# Mutating an antibody Fv against a Leptospira DUF721 protein

The target was a DUF721 domain-containing protein from Leptospira, possibly just one domain of it: MKKIEIGELFKSLEKLGFDQNEIFSTQTIKIIQRDWKEIVGDFFGDQSYPAELKENRLIVMCKHSLISQEMEFQKMAILQKLTDKKLPTTISKIVLKTGIVPNSKRTSS

The starting binder was an antibody Fv: VH: QVQLVQSGGGVVQPRRSLRLSCAASGFTLSKYSMHWVRQAPGKGLEWVAVIMYLGNNKYYADSVKGRFTVSRDNSKNTLYLQMNSLRAEDTSVYYCARLGLGYDDGGEGIFAFLTWGQGTLVTVSS VL: QPVLTQPPSASGSPGQRVTISCSGSSSDFASVYVNWYQQLPGTAPKLLIYSNNNRASGVPDRFSGSKSGTSASLAISGLQSEDEAVYYCAARDSSKRPRDVFGGGTKLTVL

Backbone model:
């Protein structure tokens, strides 16, 4: 029932000129951001943030270079978990960068 | 109490096999990258292997690659090192170690071996 | 692969200050984080210093770590007989494998 409603919404948005792939990418990054700690665990979930999805590449910001170095060796495990979630957009690559990470759940509540 | 208790060492002949065990208590072993480090008699520390905390990714020192396999049994909270085709140069005390992936008091992550097992001697002699 | 070089031995009298050096062979040593471990006779290693200069929990203030471009140092002030041990520096070598590389160890003798 809800999937049928969503399909009708997408058809209406396409008539108004919205790109279906852009809608799927926006939904995908939101799901990944919501579930990030489930995907990478509590420690790395607090030390990194999935900031954006460019095409099929997930851009992950890490607080420190030590975090990105350790996560580099776990990219395939992370990709498998993303595949298992059956996301609207397929993630083919993870790109790790060092930079500012939003504060974890401690500040968002 | 966070603790690693090792077992399974002994004296074996060359080209034989041996399995080492490392039982964890006070923490969930599968949430941490677990390492093996060895020390030949009178020598320094040498990194041997790791099983990563996400999935089953495993890495080995060149000196043991193809002969040793690291694994874990989450239902027993136990880490293993299967050592095949043993050589005299594999004679060592073997330690299991947990990589400390936590916060210090200042919120900085710790990337060092905070917890070590007591060590298990493996002697390979003809 | 990075090689960490330590002097094989060091010595000092009770109350003195001793430093133990650790130098790296690779050009990227300046960006490497160094840990220090103490190994008392017949025991497993124990973490003293992590991330260049942070003392592990329960480690006395007389142990300190520092690092500059080509080397790292462990300093022990107020030397005590119980400090007689082998000291290892280690560095995370995450460029090729998620491993630590250990120095050869420095045997500290308290005179």
């Amino acid at each position: 029932m809800k999937k049928i409603e969503i399909g009708e919404l997408f058809k209406s948005l396409e008539k108004l000129g919205f790109d279906q792939n852009e809608i799927f990418s926006t939904q995908t990054i939101k799901i990944i951001q919501r579930d990030w700690k489930e995907i990478v665990g509590d420690f790395f979930g607090d030390q990194s943030y999935p900031a954006e999805l460019k095409e099929n590449r997930l851009i992950v910001m890490c607080k420190h270079s030590l975090i990105s170095q350790e996560m580099e060796f776990q990219k395939m495990a992370i990709l498998q978990k993303l595949t298992d979630k059956k996301l609207p957009t397929t993630i083919s690559k993870i790109v790790l960068k060092t930079g500012i990470v939003p504060n974890s759940k401690r500040t968002s509540s | 109490q966070v603790q690693l208790v090792q077992s399974g060492g002994g004296v074996v002949q060359p080209r034989r096999s041996l399995r080492l065990s490392c039982a964890a208590s006070g923490f969930t072993l599968s949430k941490y990258s677990m390492h093996w480090v060895r020390q030949a008699p009178g020598k320094g520390l040498e990194w041997v292997a790791v099983i990563m905390y996400l999935g089953n990714n495993k890495y080995y020192a060149d000196s043991v690659k193809g002969r040793f396999t690291v694994s874990r049994d989450n239902s027993k909270n136990t880490l293993y090192l299967q050592m095949n085709s043993l050589r005299a140069e594999d004679t060592s005390v073997y330690y299991c170690a947990r990589l400390g992936l936590g916060y210090d008091d200042g919120g900085e992550g710790i990337f060092a071996f905070l917890t070590w097992g007591q060590g298990t001697l493996v002697t390979v002699s003809s | 692969q990075p090689v960490l070089t330590q002097p094989p031995s060091a010595s000092g009298s009770p109350g003195q200050r001793v430093t133990i050096s650790c130098s790296g062979s690779s050009s990227d040593f300046a960006s490497v984080y160094v840990n220090w471990y103490q190994q008392l006779p017949g025991t497993a290693p124990k973490l003293l210093i992590y991330s260049n200069n942070n003392r592990a929990s329960g480690v006395p203030d007389r142990f300190s770590g520092s690092k500059s471009g080509t080397s790292a140092s462990l300093a022990i002030s107020g030397l005590q007989s119980e400090d007689e041990a082998v000291y290892y520096c280690a560095a995370r070598d995450s460029s090729k494998r998620p491993r630590d590389v250990f120095g050869g160890g420095t045997k500290l003798t308290v005179l």

Binder residues carry H: (heavy) or L: (light) and are numbered sequentially along each chain; target residues have no prefix. All structures and binding outcomes here are predictions from modelled interfaces, not measurements.

The site was largely helical. CDR-H2 lay against V40, F44, F73, Q74 and I78, while CDR-H3 covered F43, F44, Q47, L66, I67 and E70. The light chain met L66, E70 and F73. The starting design served as the first running best.

## H:G55I/L:K96Y

With H:G55I/L:K96Y in place, the binder was predicted to underperform the running best. H:G55 had only grazed A77, and L:K96 had grazed F73. The candidate had no reliable pose, so its new contacts were unknown. Branched isoleucine may have strained a CDR-H2 turn suited to glycine, though the tyrosine could also have been responsible.

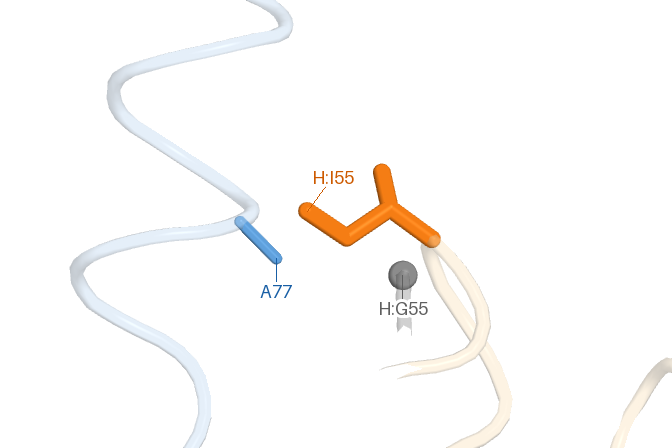
H:G55I near A77, with the old side chain gray, the new one orange and target residues blue. The close-ups each come from a single predicted structure, whose polar contacts are dashed; the discussion ignores those that don't recur across predictions.

## H:L54E/L:S94M

The H:L54E/L:S94M form was predicted to grip the target less tightly. H:L54 had packed against V40, Q74 and I78, its backbone hydrogen-bonding to Q74, whereas L:S94 had only brushed Q69 and F73. No convincing complex emerged. Placing a carboxylate against a largely nonpolar patch was the likelier cost, since burying a charge means stripping away its water.

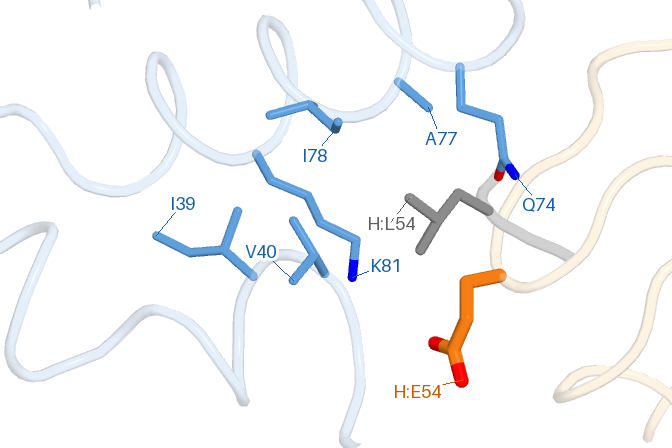
H:L54E overlaid on the earlier design's pose, with I39, V40, Q74, A77, I78 and K81.

## H:Y59N/L:R92K

For this binder, H:Y59N/L:R92K hindered predicted binding. H:Y59 had hydrogen-bonded to the F73 backbone, and L:R92 had formed a salt bridge with E70. The candidate's placement was uncertain. Asparagine has less reach than tyrosine, and lysine keeps arginine's charge without its forked hydrogen-bonding group, so either interaction could have suffered.

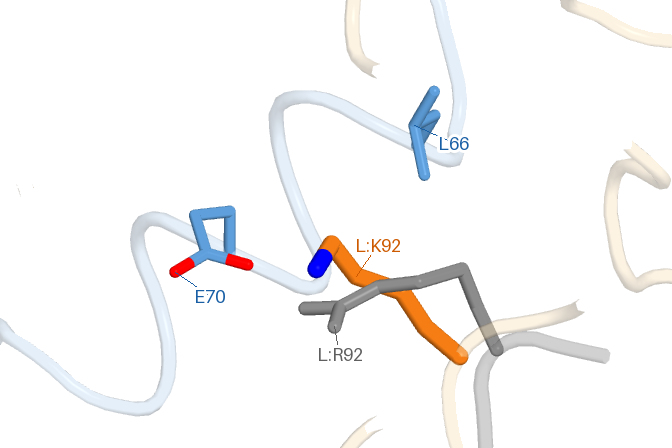
L:R92K beside L66 and E70.

## H:L101Y/L:S94N

With H:L101Y/L:S94N in place, the modelled binder far outperformed the running best and replaced it. H:Y101 packed against F43 and F44 as leucine had, but offered these rings an aromatic partner. L:N94 turned serine's glancing contact with Q69 and F73 into packing and added a hydrogen bond to E70.

Elsewhere, H:F111 gained contact with F44, while hydrogen bonds from the H:L54 backbone to Q74 and from H:Y103 to Q47 disappeared. Both mutations plausibly helped, but their shares could not be separated.

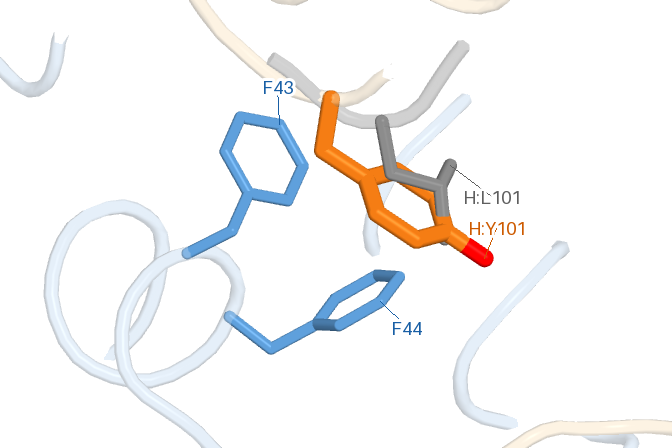
H:L101Y beside F43 and F44.

## H:L54M/H:Y101N

The H:L54M/H:Y101N form was expected to grip far less tightly. In the running best, H:L54 rested against Q74, A77, I78 and K81, and H:Y101 against F43 and F44. The candidate could not be placed with confidence. Methionine preserved nonpolar character, so suspicion fell more on asparagine, which is small and polar for a position covering phenylalanines.

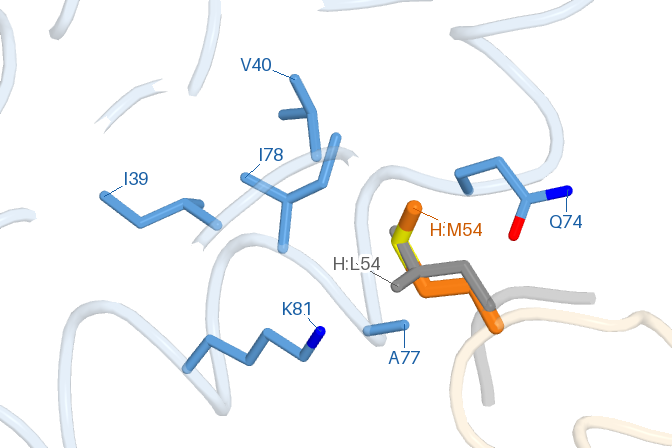
H:L54M with I39, V40, Q74, A77, I78 and K81.

## H:G102R/H:F111R

For this binder, H:G102R/H:F111R greatly hindered predicted binding. H:G102 had made no lasting contact, but H:F111 had sat centrally against F43, F44, L66, I67 and E70. No dependable pose remained. Despite the nearby E70, arginine probably suited this hydrophobic cluster poorly, and losing the glycine may also have distorted CDR-H3.

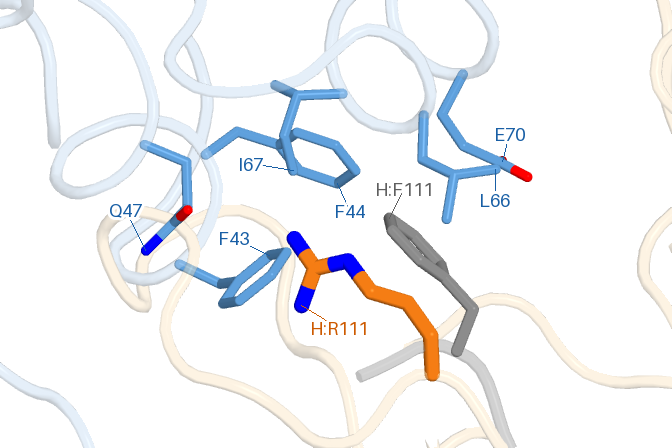
H:F111R overlaid on the earlier design's pose, with F43, F44, Q47, L66, I67 and E70.

## H:Y103V/L:R97Y

With H:Y103V/L:R97Y in place, the binder roughly matched the running best in prediction, and the pair was not kept. H:Y103 had packed against F43 and D46; valine retained F43 and met Q47 instead. L:Y97 only skimmed F73, as arginine had. Unless opposing effects cancelled, neither position depended much on its original side chain.

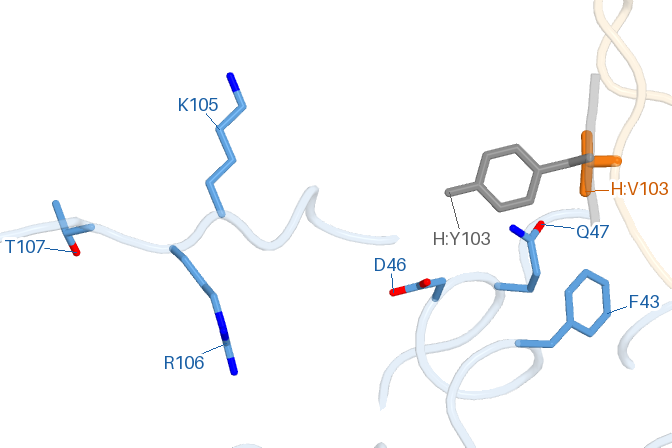
H:Y103V with F43, D46, Q47, K105, R106 and T107.

## H:L54Y/H:F111L

The H:L54Y/H:F111L form had a far weaker predicted grip and no trustworthy pose. Tyrosine may have crowded the surface that H:L54 occupied by Q74, A77, I78 and K81. Leucine, although hydrophobic, may have been too small to span the cluster from F43 to I67 as H:F111 had. Shape thus appeared to matter at one or both positions.

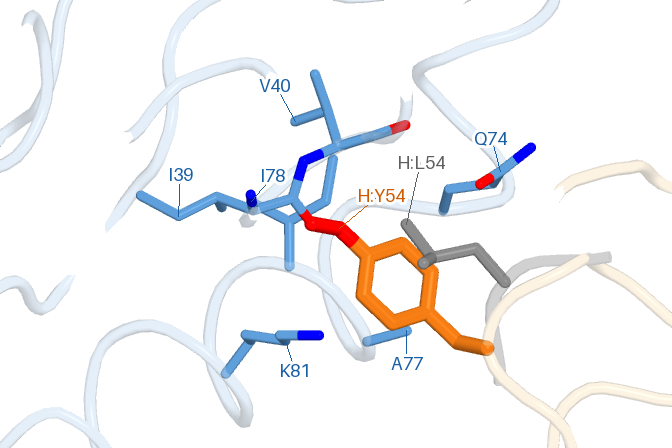
H:L54Y with I39, V40, Q74, A77, I78 and K81.

## H:Y59L/L:Y33K

For this binder, H:Y59L/L:Y33K sharply hindered computed binding. H:Y59 had packed against F73, while L:Y33 had packed against H64 and L66 and hydrogen-bonded to H64. The new contacts could not be established. Both mutations removed a flat aromatic face, and lysine also brought charge toward nonpolar L66, so either could explain the decline.

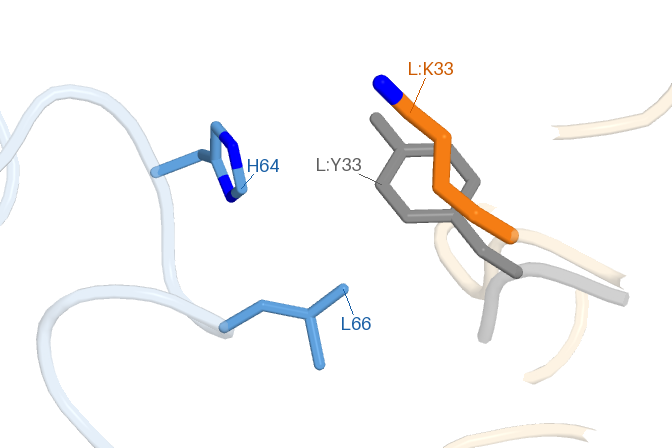
L:Y33K beside H64 and L66.

## H:G102P/H:G107L

With H:G102P/H:G107L in place, the binder was predicted to fall far short of the running best. Neither glycine had touched the target consistently, so lost contacts did not explain the result, and the candidate's pose was unresolved. CDR-H3 may have needed the backbone angles or tight clearance that glycine allows.

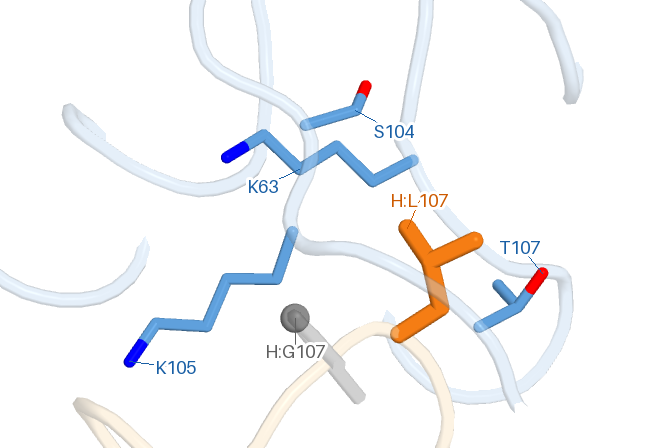
H:G107L with K63, S104, K105 and T107.

## H:Y101F/L:P98G

The H:Y101F/L:P98G form was modelled as gripping far less tightly, with no settled pose. H:Y101 had packed against F43 and F44, and L:P98 against F73. Phenylalanine removed only a hydroxyl with no identified target hydrogen bond. Glycine removed both proline's packing surface and its backbone restraint, making it the more plausible, though unproven, cause.

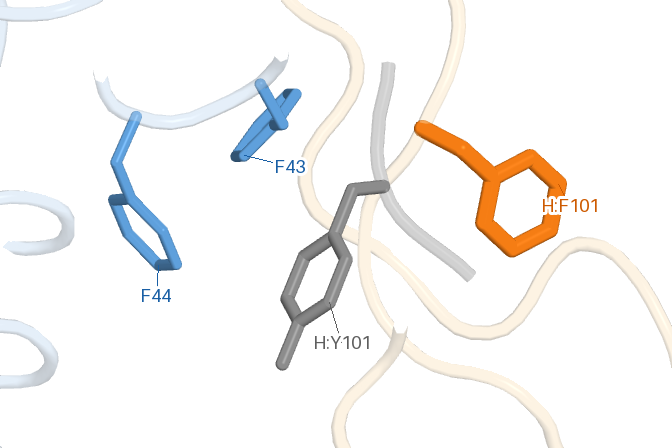
H:Y101F beside F43 and F44.

## H:E108N/L:V32S

For this binder, H:E108N/L:V32S helped predicted binding, and the candidate became the running best. Neither original residue had made steady contact. H:N108 now packed against H64, and L:S32 lightly touched L66. The H:G107 backbone gained hydrogen bonds to Q47 and K63, and H:Y59 regained its bond to the F73 backbone, although H:F111 lost contact with L66. A shorter, neutral side chain may have let CDR-H3 settle closer, but the serine's contribution was not isolated.

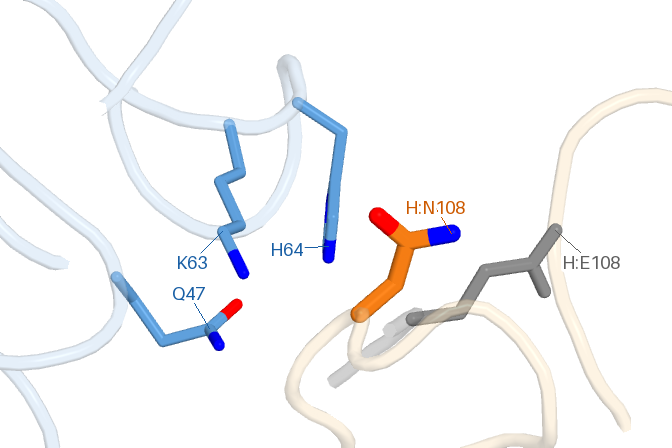
H:E108N with Q47, K63 and H64.

## H:N57Q/H:D105P

With H:N57Q/H:D105P in place, the binder underperformed the running best in the prediction. H:N57 had hydrogen-bonded to the F73 backbone, whereas the longer glutamine merely grazed F73 and M76. Neither aspartate nor proline at heavy position 105 held a target contact. The lost bond or a stiffened CDR-H3 could have been responsible.

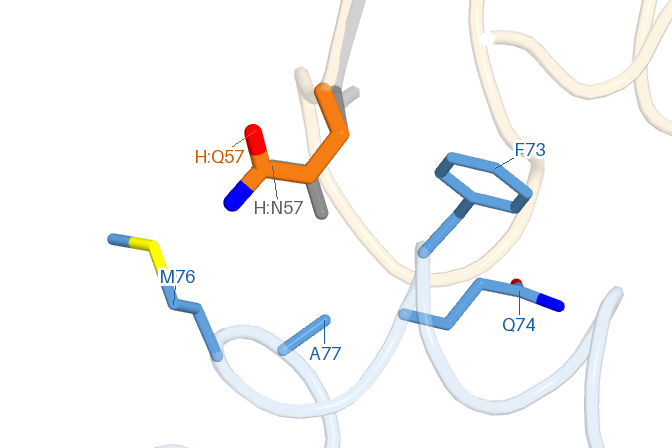
H:N57Q with F73, Q74, M76 and A77.

## H:N57Q/H:A112L

The H:N57Q/H:A112L form was predicted to grip more tightly and became the running best. Glutamine again gave up the F73 hydrogen bond, brushing F73, M76 and A77. H:L112, like alanine, had no steady target contact, so these contacts did not explain the gain; leucine may have supported CDR-H3 from within. Because both candidates carried H:N57Q, their opposite outcomes pointed to the partner mutations, suggesting that H:A112L helped, H:D105P hurt, or both.

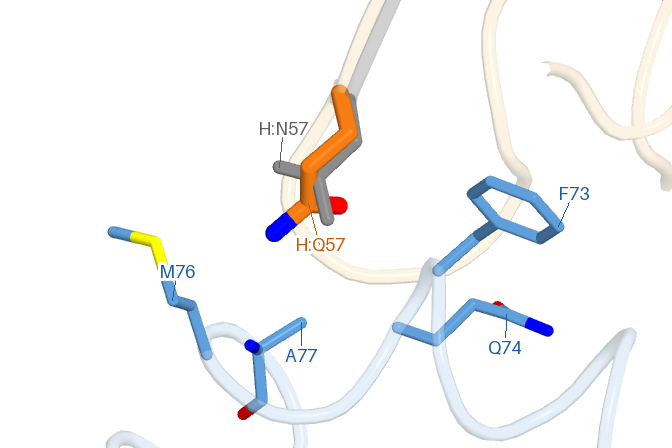
H:N57Q with F73, Q74, M76 and A77.

## The resulting design

The overall best carried H:N57Q/H:L101Y/H:E108N/H:A112L/L:V32S/L:S94N: VH: QVQLVQSGGGVVQPRRSLRLSCAASGFTLSKYSMHWVRQAPGKGLEWVAVIMYLGNQKYYADSVKGRFTVSRDNSKNTLYLQMNSLRAEDTSVYYCARLGYGYDDGGNGIFLFLTWGQGTLVTVSS VL: QPVLTQPPSASGSPGQRVTISCSGSSSDFASSYVNWYQQLPGTAPKLLIYSNNNRASGVPDRFSGSKSGTSASLAISGLQSEDEAVYYCAARDNSKRPRDVFGGGTKLTVL

It was predicted to bind far better than the start, with a confidently modelled interface.

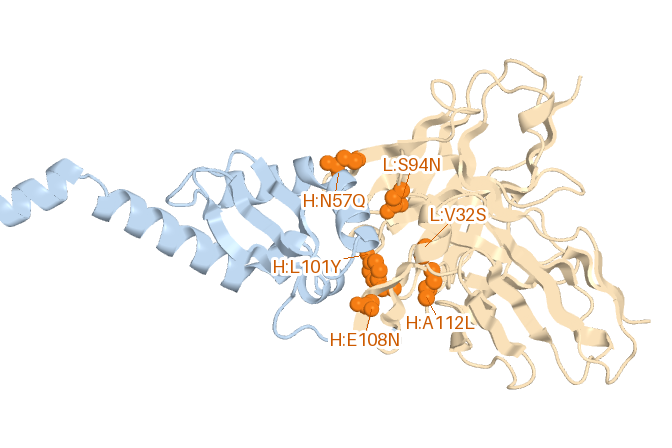
The whole final complex, with the target pale blue, the binder pale orange and side chains differing from the start as orange spheres.

## What this target wanted

The predictions favored aromatic cover for the hydrophobic centre: H:Y101 on F43 and F44, and H:F111 spanning those rings, L66 and I67. Around it, H:Y59 and L:P98 packed against F73, L:Y33 against L66, and H:M52, H:Y53 and H:L54 against Q74, with H:Y53 also contacting V40 and F44.

Polar partners were favored at E70, which took a salt bridge from L:R92 and a hydrogen bond from L:N94. At the Q47, K63 and H64 edge, the preferred loop had neutral H:N108 and backbone hydrogen bonds from H:G106, H:G107 and H:G109. Heavy positions 57 and 103 and light position 97 appeared more tolerant.

The predictions argued against putting charge on nonpolar patches, shrinking the central aromatics, replacing H:L54, and disturbing loop glycines or L:P98. Because mutations came in pairs, these preferences remained inferences for any single position.